The target is a DUF3489 domain-containing protein from Alphaproteobacteria.

Target sequence: MSKTTKPKSKKASSVKSKTKAEQVFSLLARPAGASIAEMMKSTSWQAHSVRGFLAGSLKKKGHTVSSELDQGGVRRYRLATAVEA

Starting nanobody, numbered sequentially along its chain: QVQLVESGGGLVQAGGSLRLSCAASGISLSYIILAWYRQDPGKQRALVARINDDGITKYDDSVKGRFTISRDNAKNTVHLQMNSLKPEDTAVYYCNAFDQDYMKKYWGQGTQVTVSS

All structures and binding outcomes here are model predictions, so experiments could tell a different story.

## Round 1: position 33

What does I33V do in the binder's CDR1? Predicted affinity is essentially unchanged, and the starting design remains the incumbent. I33 only grazes target L69 and G73, and the smaller valine grazes G73 alone. Binder D53 also loses its salt bridge to target R75, without an evident net cost.

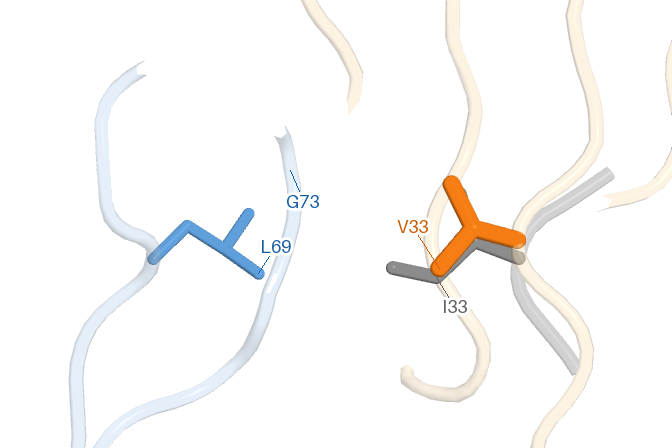
I33V near target L69 and G73, with the old side chain gray, the new one orange and target residues blue. The close-ups each come from a single predicted structure, whose polar contacts are dashed; the description keeps to bonds found in a majority of the models.

## Round 2: position 56

How does I56T in CDR2 fare? It is superior by the score and becomes the incumbent. Isoleucine has no consistent contact with the target, while threonine brushes target L69. A small polar residue may suit this peripheral spot, though so faint a contact hardly explains the gain.

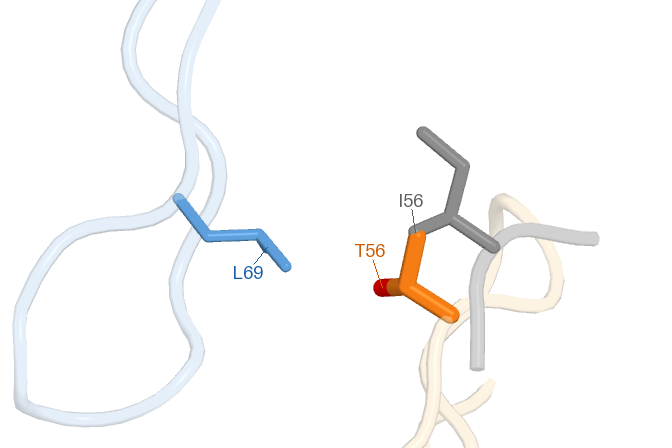
I56T beside target L69.

## Round 3: position 103

What follows from M103D in CDR3? Predicted affinity falls sharply. In the incumbent, M103 rests against A37 on a target helix, but with aspartate the binder cannot be placed reliably. The short side chain may bring a charge to the interface while failing to replace methionine's packing.

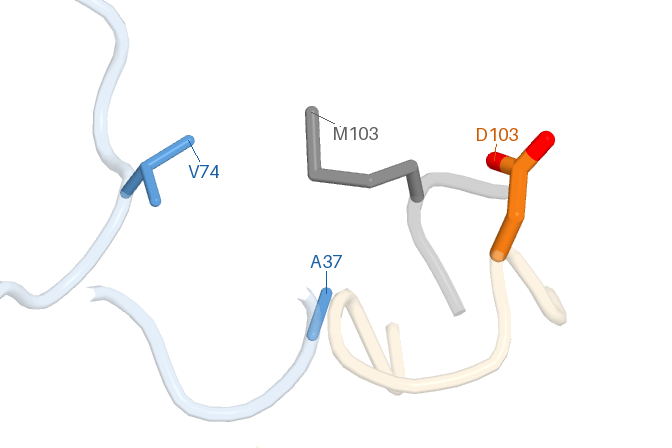
M103D with target A37 and V74.

## Round 4: position 101

How does D101W in CDR3 compare? It is far inferior by the score. D101 fits against target I36 and A47 and forms a salt bridge with R51, all helical residues. Tryptophan removes the charge and adds much bulk, and either could explain why no dependable complex emerges.

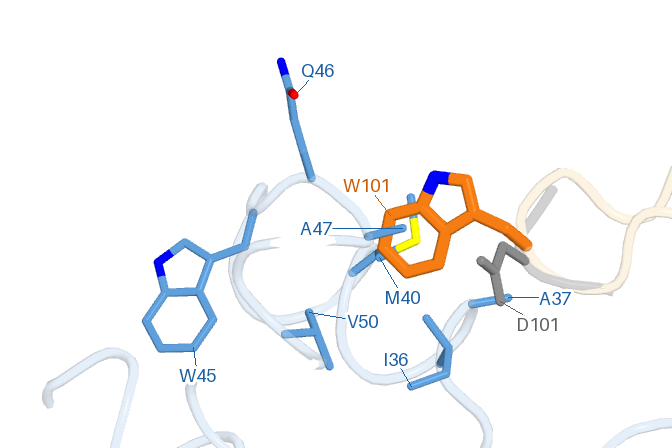
D101W laid onto the earlier design's pose, among target residues including I36, M40, W45 and A47.

## Round 5: position 31

What happens with Y31M in CDR1? Predicted affinity drops steeply. Y31 lies against target R51, a natural pairing of a flat ring with an arginine. Flexible methionine has neither ring nor hydroxyl, and the binder's position becomes uncertain.

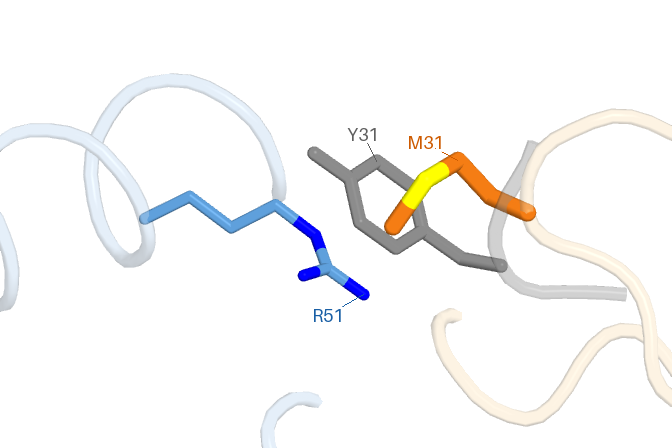
Y31M next to target R51.

## Round 6: position 53

What is the effect of D53E in CDR2? Predicted affinity rises greatly, giving a new incumbent that also carries T56. Both acids form a salt bridge with R75 on a target strand, but glutamate is one carbon longer.

The surrounding contacts shift. Binder I33 now packs against target V74, and binder R50 meets G72 and hydrogen-bonds to the backbone of Q71. Meanwhile, binder D54 gives up its packing on R75, and F98 loosens from V74. The extra reach probably lets the binder settle against the Q71–G72 loop while keeping the charge pair.

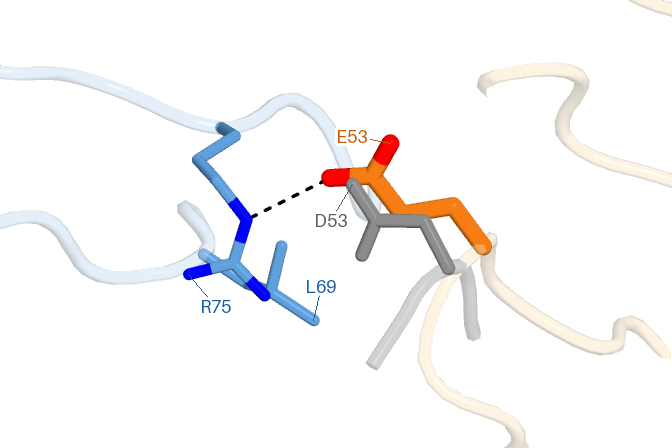
D53E with target L69 and R75.

## Round 7: position 98

Where does F98Y, at the start of CDR3, leave the design? It ends up far inferior by the score. Either ring makes only glancing contact with target V74, so the contacts do not account for the loss. The added hydroxyl may be awkward to accommodate.

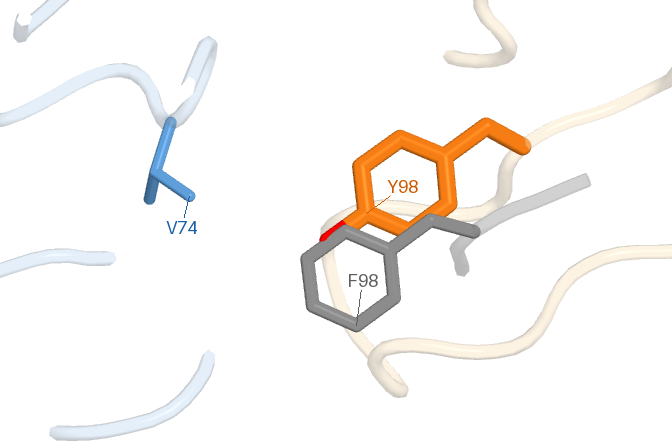
F98Y near target V74.

## Round 8: position 50

What does R50Q do in CDR2? It brings a large fall in predicted affinity, leaving no trustworthy binding arrangement. Binder R50 sits against target G72 and hydrogen-bonds to the Q71 backbone. Glutamine can also donate hydrogen bonds, but it is shorter and uncharged, so it may not reach or hold this loop.

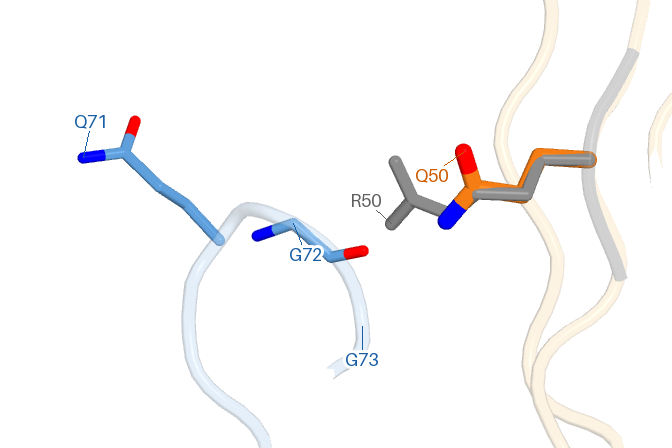
R50Q laid onto the earlier design's pose, beside target Q71, G72 and G73.

## Round 9: position 101

How does D101I fare? The variant is far inferior by the score and has no reliable placement. Isoleucine might seem a match for target I36 and A47, but it cannot form a salt bridge with R51. Since this much smaller hydrophobic residue fares as tryptophan does, the lost charge is the likelier common cause.

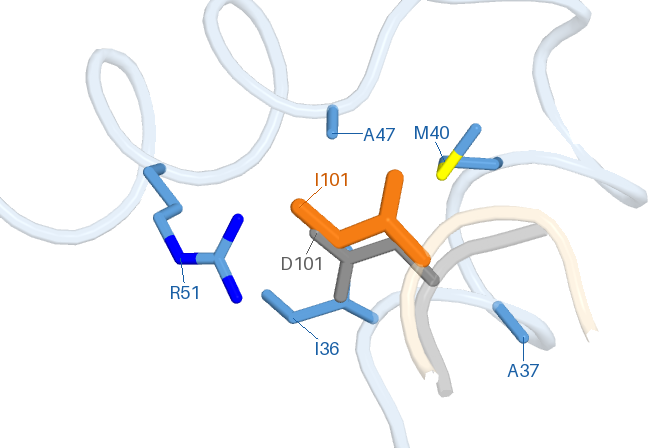
D101I laid onto the earlier design's pose, among target I36, A37, M40, A47 and R51.

## Round 10: position 50

What comes of R50T? Predicted affinity falls a long way, and the model finds no convincing complex. Threonine is even shorter than glutamine and is unlikely to span the distance to target Q71 and G72. Together, these variants suggest that arginine's length, its charge or both matter here.

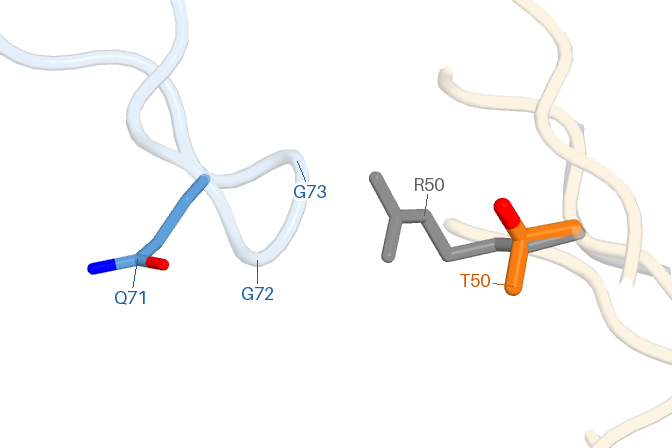
R50T laid onto the earlier design's pose, beside target Q71, G72 and G73.

## Round 11: position 56

What happens when T56I restores the starting residue? The result is far inferior by the score. Threonine's light touch on target L69 gives way to an equally light one on R75. Elsewhere, binder R50 loses its hold on Q71 and G72, and binder Y102 loses a hydrogen bond to target Q46. This position therefore seems to influence how the whole binder sits.

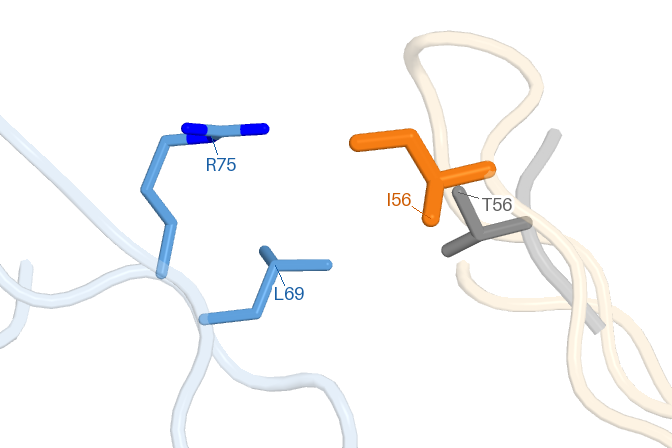
T56I with target L69 and R75.

## Round 12: position 53

How does E53W compare with the incumbent? Predicted affinity is much lower. Glutamate pairs with target R75, whereas the tryptophan variant has no well-defined position on the target. Aromatic rings can stack on arginine, but this site appears to prefer an acid, and the bulk may also interfere.

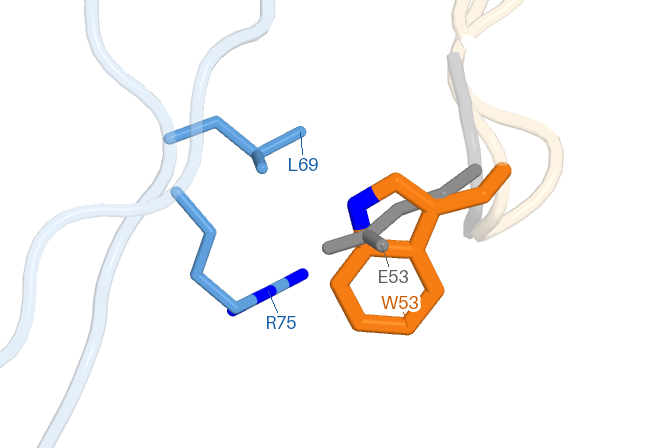
E53W laid onto the earlier design's pose, near target L69 and R75.

## Round 13: position 102

What does Y102N do in CDR3? Predicted affinity falls, though less steeply than in the previous round. Tyrosine covers target M40 and A47 and hydrogen-bonds to Q46 in a loop. Asparagine keeps only a faint contact with M40, probably because it is too small to span this patch.

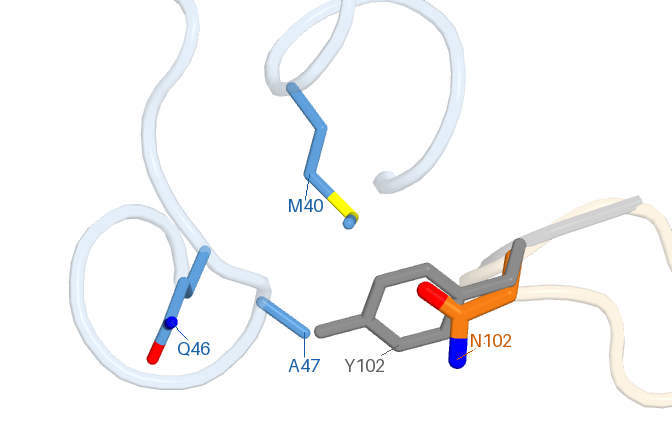
Y102N with target M40, Q46 and A47.

## Round 14: position 31

What is the result of Y31F? By the score it is far inferior, with no dependable binding geometry. Phenylalanine keeps the ring that lies against target R51 and lacks only the hydroxyl. Methionine lacks it too, so the hydroxyl seems important, although the contacts reveal no hydrogen bond from it to the target.

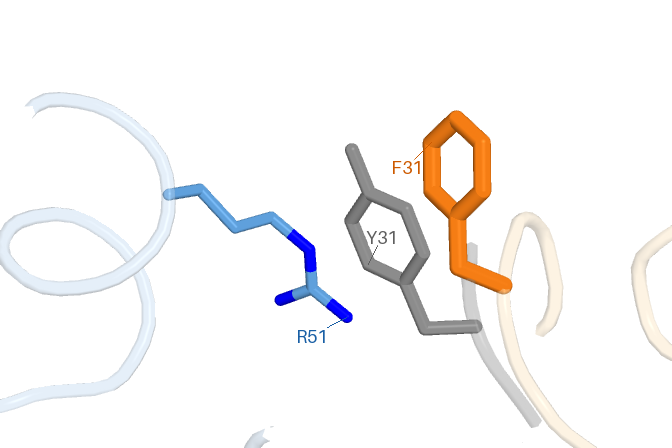
Y31F laid onto the earlier design's pose, next to target R51.

## Round 15: position 103

How does M103E fare? Predicted affinity rises, and the change joins T56 and E53 in the incumbent. Glutamate preserves methionine's packing on target A37 and adds a salt bridge to K41 on the same helix. Aspartate has the same charge yet fared much worse, which suggests that length is needed both to pack and to reach the lysine. That earlier change was made before D53E, however, so the comparison is imperfect.

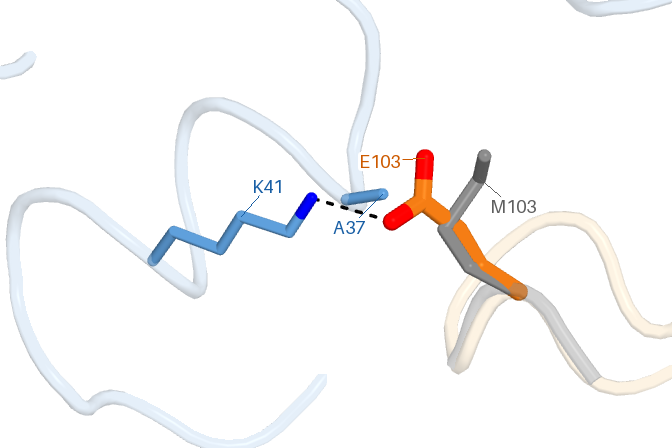
M103E with target A37 and K41.

## Round 16: position 100

What follows from Q100Y in CDR3? The design becomes far inferior by the score. Q100 lies against target V74 and hydrogen-bonds to the backbone of R75. A rigid, bulky tyrosine probably cannot reproduce that fit along the strand, and the binder's placement becomes doubtful.

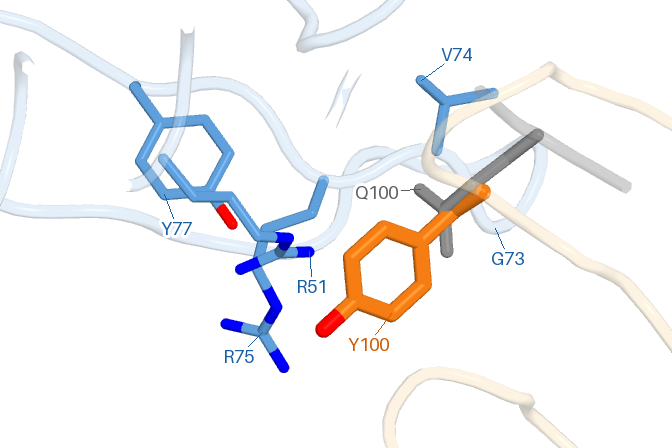
Q100Y among target R51, G73, V74, R75 and Y77.

## Round 17: position 54

What does D54Y do in CDR2? Predicted affinity falls heavily, and no reliable complex is found. D54 packs against target L69 and joins binder E53 in pairing with R75. Tyrosine removes that charge and may crowd the strand, and the remaining acid apparently cannot compensate.

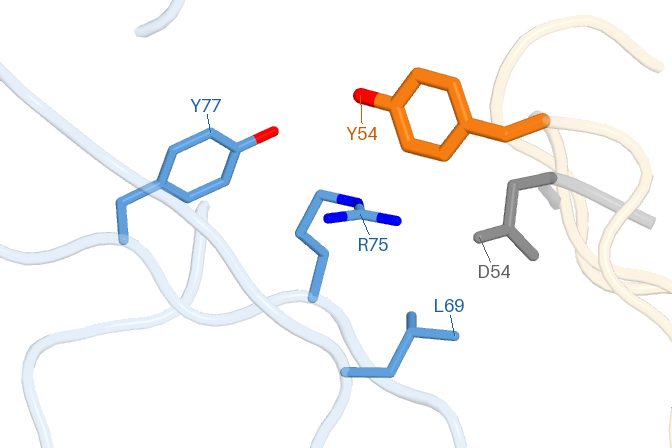
D54Y with target L69, R75 and Y77.

## The resulting design

The best design overall is D53E/I56T/M103E. It is far superior to the start by the score, and its interface is modelled with confidence.

Final sequence: QVQLVESGGGLVQAGGSLRLSCAASGISLSYIILAWYRQDPGKQRALVARINEDGTTKYDDSVKGRFTISRDNAKNTVHLQMNSLKPEDTAVYYCNAFDQDYEKKYWGQGTQVTVSS

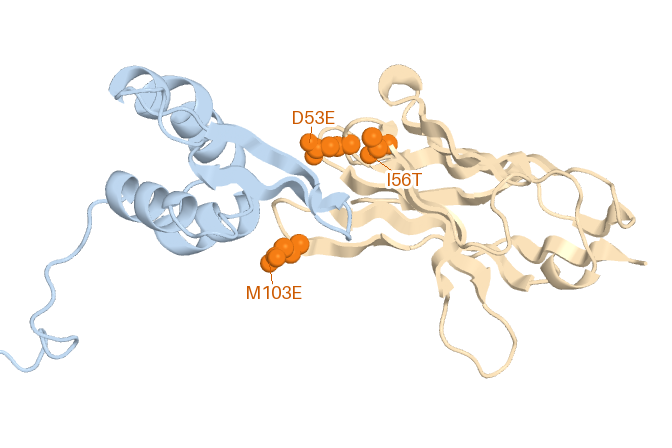
The whole final complex, with the target pale blue, the binder pale orange and side chains that differ from the start as orange spheres.

## What this target wants

The predictions favor acids facing the target's basic residues: binder E53 and D54 at R75, D101 at R51, and E103 at K41. Reach appears to matter as well as charge, with glutamate preferred over aspartate at 53 and probably at 103.

They also favor hydrogen-bond donors that fit the target's backbone, namely a long arginine at binder position 50 for Q71 and a slender glutamine at 100 for R75. Tyrosine is preferred at 31, against R51, and at 102, across M40, Q46 and A47. Binder I33 and N52 add packing against G73, V74 and L69. At the margins, threonine suits 56 and phenylalanine suits 98, despite little direct contact.

The predictions argue against replacing the acids or Q100 with aromatic or hydrophobic residues, shortening R50 or Y102, and returning to isoleucine at 56. Even removing a hydroxyl at 31 or adding one at 98 carries a large predicted cost.